Substitutions in a nanobody against peptide deformylase

The target is peptide deformylase from Chloroflexota, possibly a single domain of it: MSIVPLTELGNPLLRQPSTPFSDPTSPEVARVLANMRDTLHAYRAQTGYGRAISAPQIGVLKRLIYIDTADTTLELVNPRFERWSRDEDERYESCFSFPGMWGLVQRPLSVVVVGWTSQGVEQRIEASGSLARIIQHEMDHLDGFVWLDRNPDLHSLCTTGEYEKRYTSR

The starting binder is a nanobody: EVQLVESGGGVVQPGGSLRLSCAASGFTIGRYITYWYRQAAGIERELIATINNFGYINYVDSVKGRFTISRDNSENTMYLQMNSLRAEDTGLYYCARDGGIYRGLLYWGQGTLVTVSS

Backbone model:
């Protein structure tokens, strides 16, 4: 079990689409998930940021997402969207595959995602707000997209330092 | 109207080759994620190959090294070159387009039948 170097923007692997695992309960899923979790937790310990990670971000082109926020811990094997809202909003996002940059991203307010746990349990998750946005951010990685591809206004781009001055509460 | 029309299916002996085509209309094929799926009798459709908006490609393990996906944007057509065909490759082959990653449904073609038998 080890911390794996992050795949950064500019590496062609981050742009490749991911394929599903054949078996959500396989040892391969367990190993990849453990590496993802360790990598996310190491990044958070170092930077204070990081709420989720996808398998492509550690160089594995398989459809697996791990989310670990104060309110929610989820593992999603072979996830797919079932539904999303027509209403959208714009919020700032960042990505540790290209750290130090933030920008506005327009996304649906709510989604329904279906996927499996590593124990083979099928999940149907109705998400709104922050969780919906995190899920959509990570799902994009599985298709070779990053949040910058969805930025509606380049003028909104800023460094982390400038973001923290204006948009974080004390 | 979004349409996808597969062609090129047929009967082939084990070890043989076929090239499938997916002609797209109503959209520009290079602007969407597109897929090849197959369905054997009595089981769910399975993804076999995909190419995304950026032209990057991936395959499921069962077809790696035998199948090649490609796309010709000038003809608005996607292809699947299938080599070293095996009996388990028998099935209906569909091309599909991403419905937008936020829509949940794929747009499907009607399918083309591939039969691998001696």
């Amino acid at each position: 079990m080890s911390i794996v170097p992050l795949t950064e923007l500019g590496n062609p692997l981050l742009r490749q689409p991911s394929t599903p695992f054949s078996d959500p309960t396989s040892p391969e899923v367990a190993r990849v998930l453990a590496n993802m979790r360790d990598t996310l937790h190491a990044y958070r310990a170092q930077t204070g940021y990081g709420r989720a990670i996808s398998a492509p971000q550690i160089g594995v082109l398989k459809r697996l997402i791990y989310i670990d926020t104060a309110d929610t811990t989820l593992e999603l094997v072979n996830p797919r969207f079932e539904r999303w809202s027509r209403d959208e909003d714009e919020r700032y996002e960042s990505c540790f595959s290209f750290p130090g940059m933030w920008g506005l991203v327009q996304r649906p307010l709510s989604v329904v995602v279906v996927g499996w746990t590593s124990q083979g349990v099928e999940q149907r998750i109705e998400a709104s707000g922050s969780l919906a946005r995190i899920i959509q951010h990570e799902m994009d990685h599985l298709d070779g997209f990053v949040w910058l591809d969805r930025n509606p206004d380049l003028h909104s781009l800023c460094t982390t330092g400038e973001y923290e001055k204006r948009y974080t509460s004390r | 109207e979004v349409q996808l029309v597969e062609s090129g299916g047929g009967v082939v002996q084990p070890g043989g080759s076929l090239r499938l085509s997916c002609a797209a209309s109503g959209f520009t094929i290079g602007r969407y994620i597109t897929y090849w799926y197959r369905q054997a009798a009595g089981i769910e459709r399975e993804l076999i190959a995909t190419i995304n908006n950026f032209g990057y490609i991936n395959y499921v393990d069962s077809v790696k090294g035998r199948f090649t996906i490609s796309r010709d944007n000038s003809e608005n057509t996607m292809y699947l070159q299938m080599n070293s065909l095996r009996a388990e490759d028998t099935g209906l082959y569909y091309c599909a387009r991403d419905g937008g990653i936020y829509r949940g449904l794929l747009y499907w073609g009607q399918g083309t039948l591939v039969t691998v038998s001696s």

The nanobody's CDR2 lies against two stretches of the target, one from Pro12 to Thr19 and the other from Asp143 to Phe145. CDR3 reaches the target's Trp84, Pro108 and Arg150. Every structure and outcome here is a prediction, with no measurement behind it. Numbering is sequential along each chain, not by an antibody scheme. Each variant is built on and compared with the template, the best design so far.

Ile101 in CDR3 rests against target Arg150. What verdict would you give I101Y? Unfavourable: predicted binding drops steeply, and the template stays. The variant cannot be placed reliably on the target, so a poor fit for the bulky, rigid ring is only an inference.

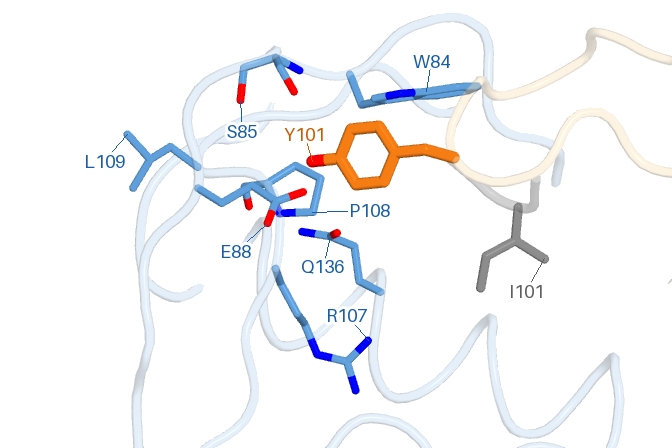
An overlay of I101Y shows the old side chain in gray, the new in orange, and target residues including Trp84, Glu88 and Arg107 in blue. Only one of the repeated predictions is pictured each time, with dashes for its possible hydrogen bonds; the text counts only contacts that most of the models share.

I101R replaces the same isoleucine beside target Arg150. Is it tolerated without loss of affinity? Yes, predicted affinity even improves, and this variant becomes the template. Arg101 forms a salt bridge with target Glu88 and a hydrogen bond to the backbone of target Gln106, while its own backbone bonds to target Arg150. These gains probably outweigh the repulsion between the two arginines.

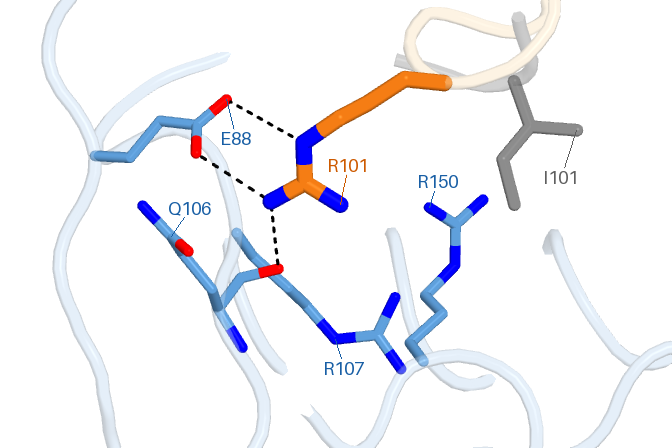
I101R is overlaid among target Glu88, Gln106, Arg107 and Arg150.

Asn52 in CDR2 hydrogen-bonds to the backbone of target Arg15 and Asp143, and binder Arg101 pairs with target Glu88. Is complex formation favoured or disfavoured by N52K/R101Q? It is strongly disfavoured in the prediction, which yields no dependable pose. Lysine may be too long for the backbone bonds, and glutamine cannot form a salt bridge, but their effects cannot be separated.

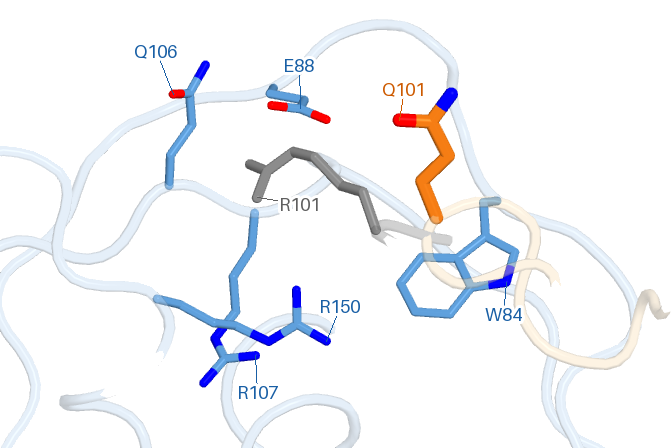
R101Q is overlaid near target Glu88, Gln106 and Arg150.

Gly30 in CDR1 has no steady contact, while Asn53 in CDR2 lies against target Phe145. How does G30S/N53V compare with the template in affinity? It is predicted to outperform it, and both substitutions are kept. Ser30 still has no steady partner, Val53 meets target Phe145, and binder Phe54 gains target Gly144. Binder Ile33 loses a contact with target Phe145, and binder Ile57 a backbone bond to target Gln16. Nonpolar valine plausibly suits the aromatic ring better, though neither substitution is tested alone.

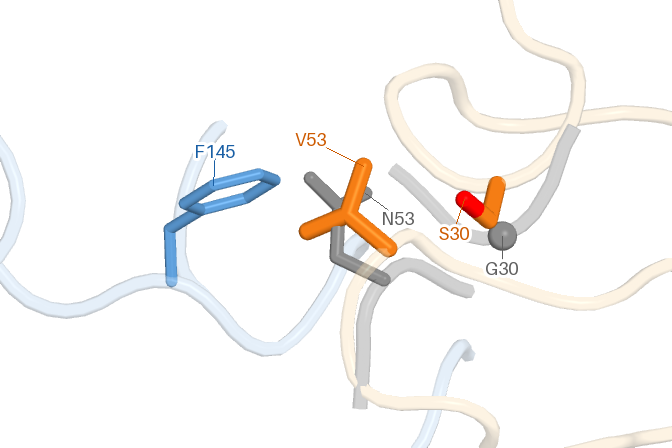
G30S/N53V is shown with target Phe145.

Phe54 in CDR2 covers target Arg15, Gly144 and Phe145. Does F54S gain or lose affinity? It loses a great deal of predicted affinity. The binder shifts, leaving Ser54 against target Pro12. Other binder residues pick up target Gln16 and Pro17 but give up contacts with target Asp143 and Phe145. The phenyl ring appears to hold CDR2 in position across both target stretches.

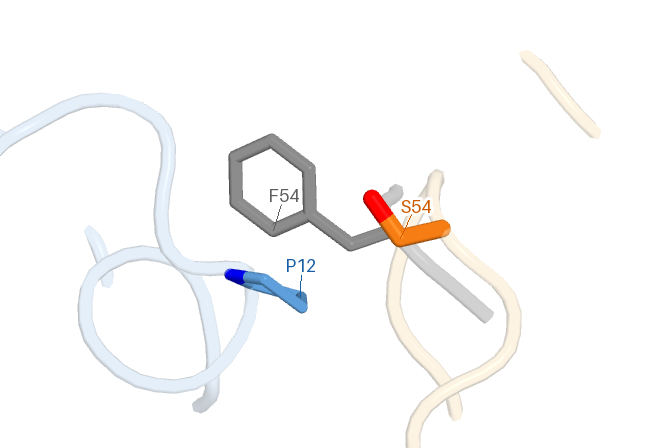
F54S is overlaid beside target Pro12.

In CDR3, Arg101 bonds to target Glu88 and Gln106, and Leu105 leans on target Trp84. Would R101P/L105R be preferred over the template? No, the template is predicted to bind far better, and the variant finds no convincing placement. Proline removes the salt bridge and constrains the loop, while arginine brings charge to a nonpolar contact; either could be responsible.

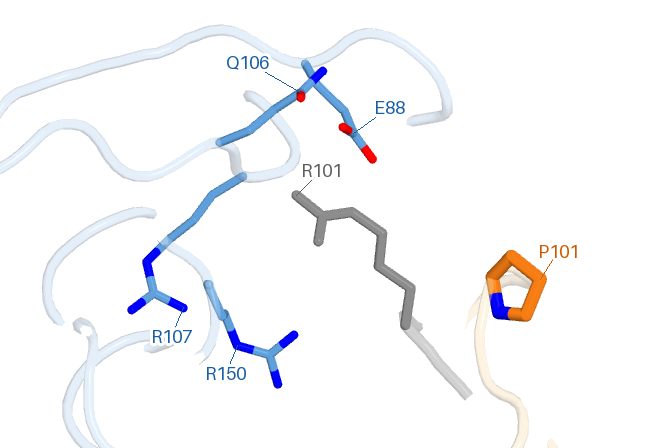
R101P is overlaid among target Glu88, Gln106, Arg107 and Arg150.

Asn58 in CDR2 sits against target Pro17 and Thr19 and hydrogen-bonds to that proline's backbone; binder Phe54 spans target Arg15, Gly144 and Phe145. What is your verdict on F54G/N58Y? Very unfavourable for predicted binding, with no reliable complex to inspect. Removing one ring may leave a gap, and adding another may crowd the target loop.

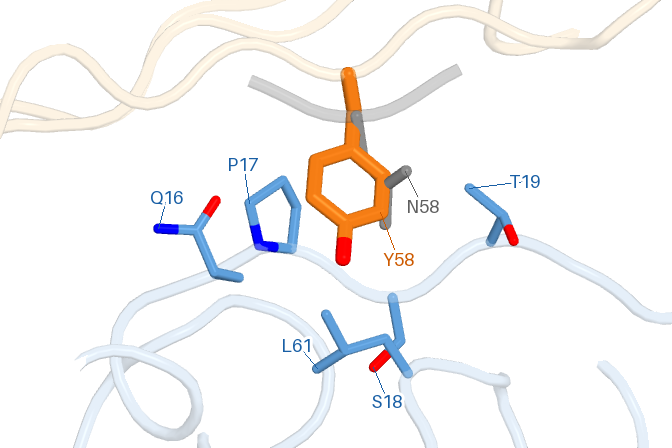
N58Y is shown with target Gln16 through Thr19 and Leu61.

Tyr56 in CDR2 lies along target Arg15 and Gln16, and binder Asn58 bonds to target Pro17. Is Y56D/N58L tolerated? No, much of the predicted affinity is lost, and the pose becomes uncertain. Aspartate lacks the broad aromatic face and leucine's side chain cannot hydrogen-bond, so both may contribute.

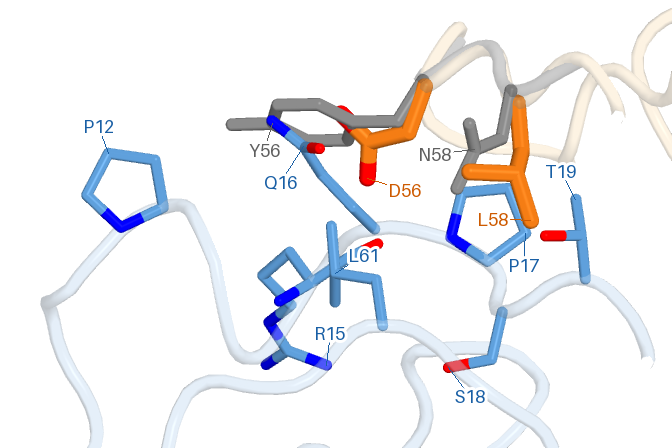
Y56D/N58L is overlaid near target Arg15, Gln16, Pro17 and Thr19.

N58Y by itself replaces the binder asparagine that meets target Pro17 and Thr19. Is complex formation favoured or disfavoured? It is predicted to be heavily disfavoured, with no trustworthy pose. This substitution is therefore damaging even without F54G. The likely reason is that tyrosine cannot reproduce the small amide's close bond to the target backbone.

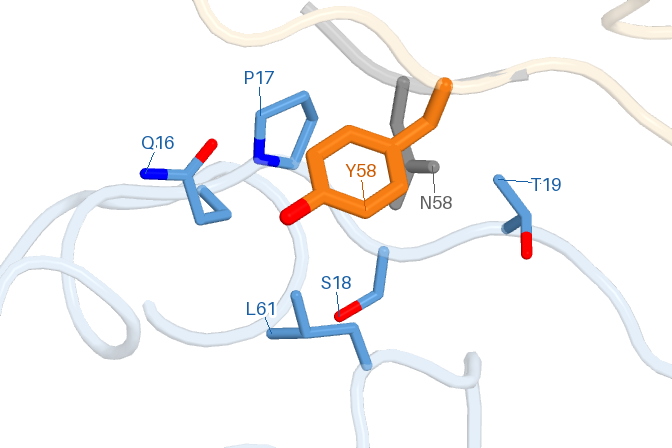
N58Y appears beside target Pro17, Ser18, Thr19 and Leu61.

Ile33 in CDR1 touches target Asp143, and binder Phe54 covers target Arg15, Gly144 and Phe145. How does I33A/F54N compare with the template? It falls far short in predicted affinity and has no well-defined position. Both substitutions remove nonpolar surface from the same patch, which may explain the loss without assigning it to either.

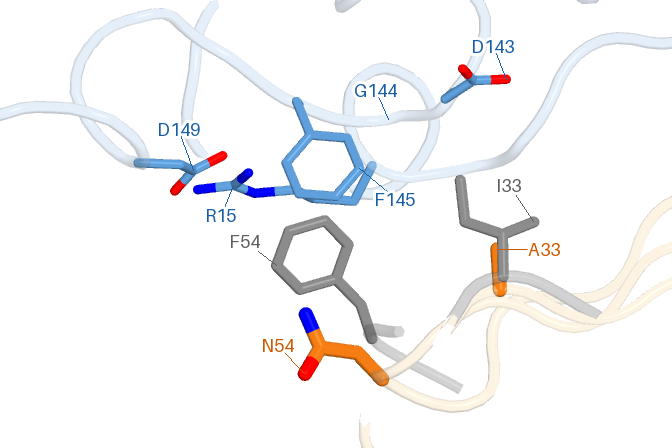
I33A/F54N is overlaid near target Arg15, Asp143 and Phe145.

Tyr102 in CDR3 contacts target Trp84 and Pro108 and hydrogen-bonds to target Glu88. Does Y102I gain or lose affinity? It loses predicted affinity, though less drastically than the preceding variant. Ile102 keeps target Trp84 and Pro108 and adds target Phe81 and Gln136, but no longer engages the glutamate. The new packing apparently cannot make up for the ring and its hydroxyl.

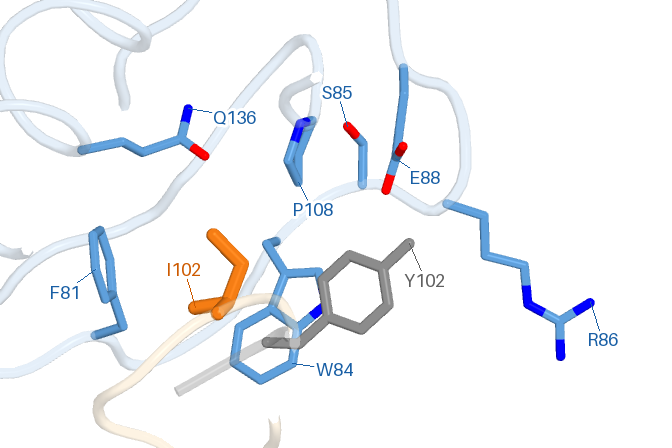
Y102I is shown with target Phe81, Trp84, Glu88, Pro108 and Gln136.

Gly104 in CDR3 only grazes target Phe81 and Trp84, whereas binder Phe54 rests on target Arg15, Gly144 and Phe145. Would you prefer F54N/G104D to the template? No, the template is expected to bind far better. With no credible pose, the loss could reflect the missing ring, a new charge beside aromatic target residues, or both.

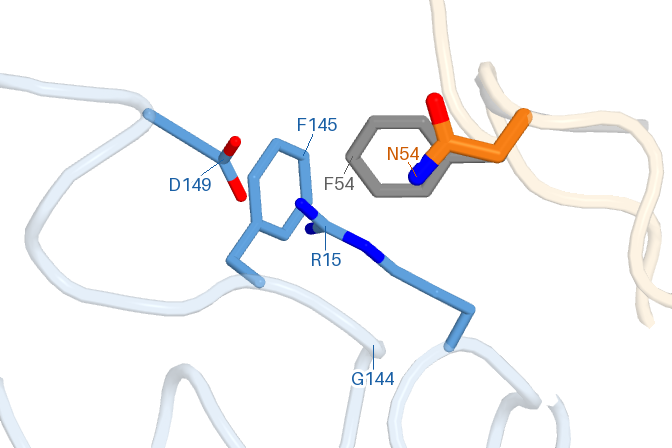
F54N is overlaid among target Arg15, Gly144, Phe145 and Asp149.

Leu105 in CDR3 leans on target Trp84. What verdict would you give L105Y? Neutral: predicted binding is about flat, and the template keeps leucine. Tyr105 makes no steady contact, but other binder residues pick up target Asp149, Gln16 and Arg86. Either the leucine contact matters little or these gains offset its loss.

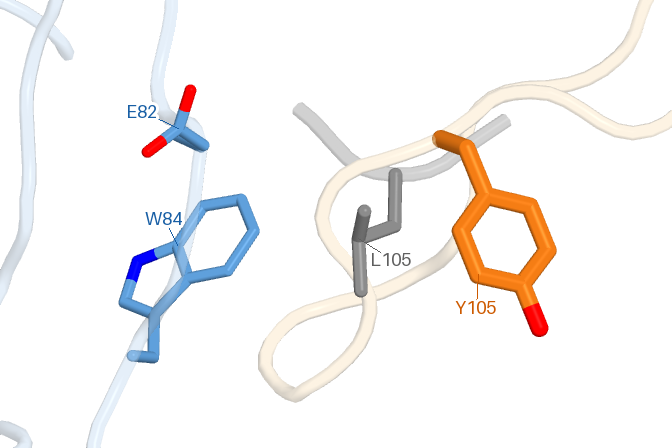
L105Y is shown with target Glu82 and Trp84.

Binder Asn58 bonds to the backbone of target Pro17, and binder Gly104 brushes target Phe81 and Trp84. Is N58V/G104Y tolerated without loss of affinity? No, computed affinity falls sharply, and no clear binding mode emerges. Valine gives up the hydrogen bond, and tyrosine may not fit where glycine sits, but the pair does not isolate either cause.

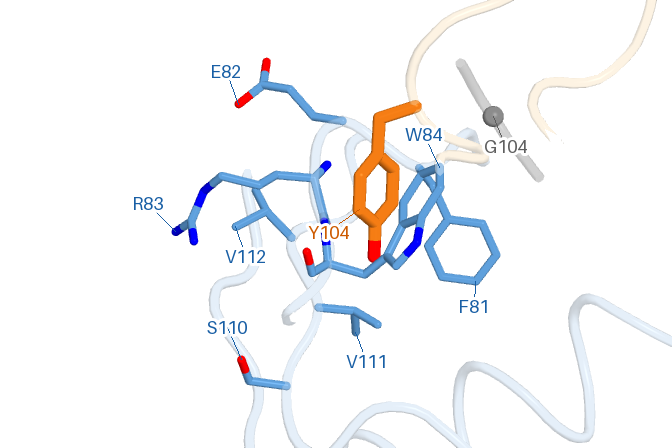
G104Y is overlaid near target Phe81, Trp84 and Val112.

Binder Ile33 meets target Asp143, and binder Asn58 meets target Pro17 and Thr19. Does I33S/N58F favour or disfavour complex formation? It strongly disfavours it in the prediction, leaving the pose unresolved. Phenylalanine probably shares tyrosine's difficulty at position 58, while the cost of serine at 33 remains unknown.

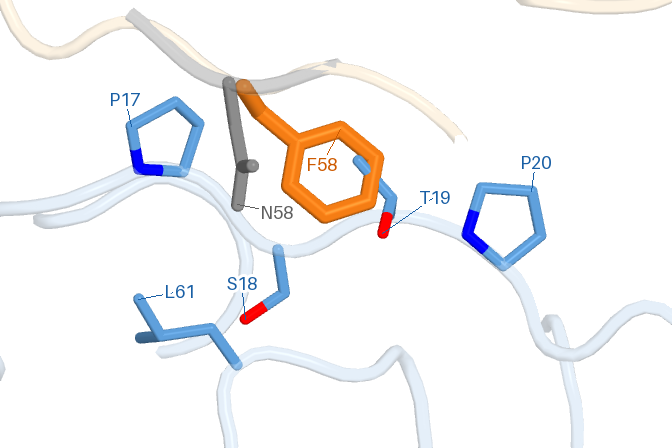
N58F is overlaid beside target Pro17 through Pro20 and Leu61.

Binder Asn52 bonds to the backbone of target Arg15 and Asp143, close to where binder Phe54 covers target Gly144 and Phe145. How does N52V/F54W compare with the template? Its predicted affinity is far lower, and it cannot be positioned with confidence. Valine's side chain cannot make those bonds, and tryptophan may be oversized, although it is not tested alone.

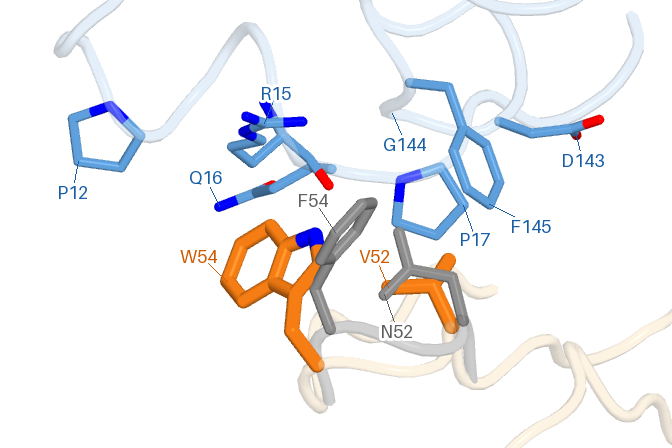
N52V/F54W is overlaid among target Arg15, Pro17, Asp143 and Phe145.

In CDR2, Ile57 lightly touches target Pro17, and Tyr59 just reaches target Thr19. Does I57S/Y59L gain or lose affinity? It gains predicted affinity and becomes the template. Ser57 and Leu59 make the same glancing contacts as their predecessors, so the contacts do not explain the improvement.

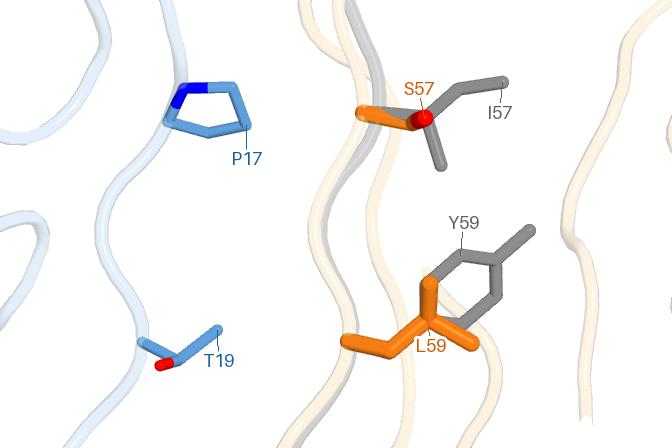
I57S/Y59L is shown with target Pro17 and Thr19.

Binder Asn58 bonds to target Pro17 and rests on target Thr19, which binder Leu59 skims. Would N58Q/L59Y be preferred over the template? No, the template is predicted to bind far better. Gln58 lies against target Leu61 without the backbone bond, and the restored Tyr59 stays peripheral. Binder Val60 loses target Thr19, binder Tyr56 gains target Pro12, and binder Arg103 nears the like-charged target Arg107. Glutamine's extra methylene may misplace the amide, though the reversion could also contribute.

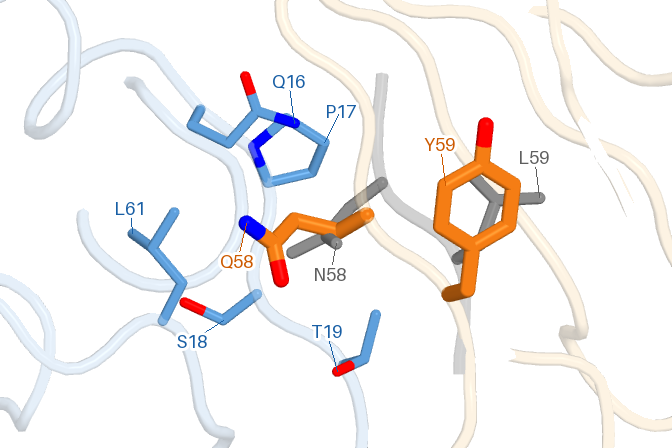
N58Q/L59Y is shown with target Pro17, Thr19 and Leu61.

The best design overall carries G30S/N53V/I57S/Y59L/I101R. Its interface is modelled with confidence, and it is predicted to bind far better than the starting nanobody.

Its sequence is: EVQLVESGGGVVQPGGSLRLSCAASGFTISRYITYWYRQAAGIERELIATINVFGYSNLVDSVKGRFTISRDNSENTMYLQMNSLRAEDTGLYYCARDGGRYRGLLYWGQGTLVTVSS

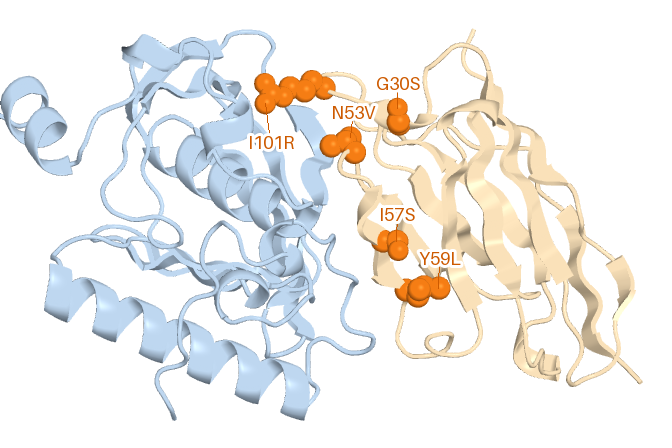
The whole final complex shows the target in pale blue, the binder in pale orange, and side chains that differ from the start as orange spheres.

The predictions favour a CDR2 that combines short amides with nonpolar packing. Asn52 and Asn58 bond to the target backbone, Phe54 spans target Arg15 and Phe145, and Val53, Tyr56 and CDR1's Ile33 pack nearby. Single substitutions support the importance of Phe54 and Asn58; the evidence for the others comes from pairs. Ser57 with Leu59 is also favoured, for no evident structural reason.

In CDR3, the predictions favour side chains that engage target Glu88: a long, positive arginine at 101, and at 102 a tyrosine that also rests on target Trp84. Position 105 accepts leucine or tyrosine. They argue against tyrosine at 101, isoleucine at 102, shrinking Phe54, and replacing either Asn52 or Asn58, since every variant that alters one of those asparagines is predicted to bind far worse.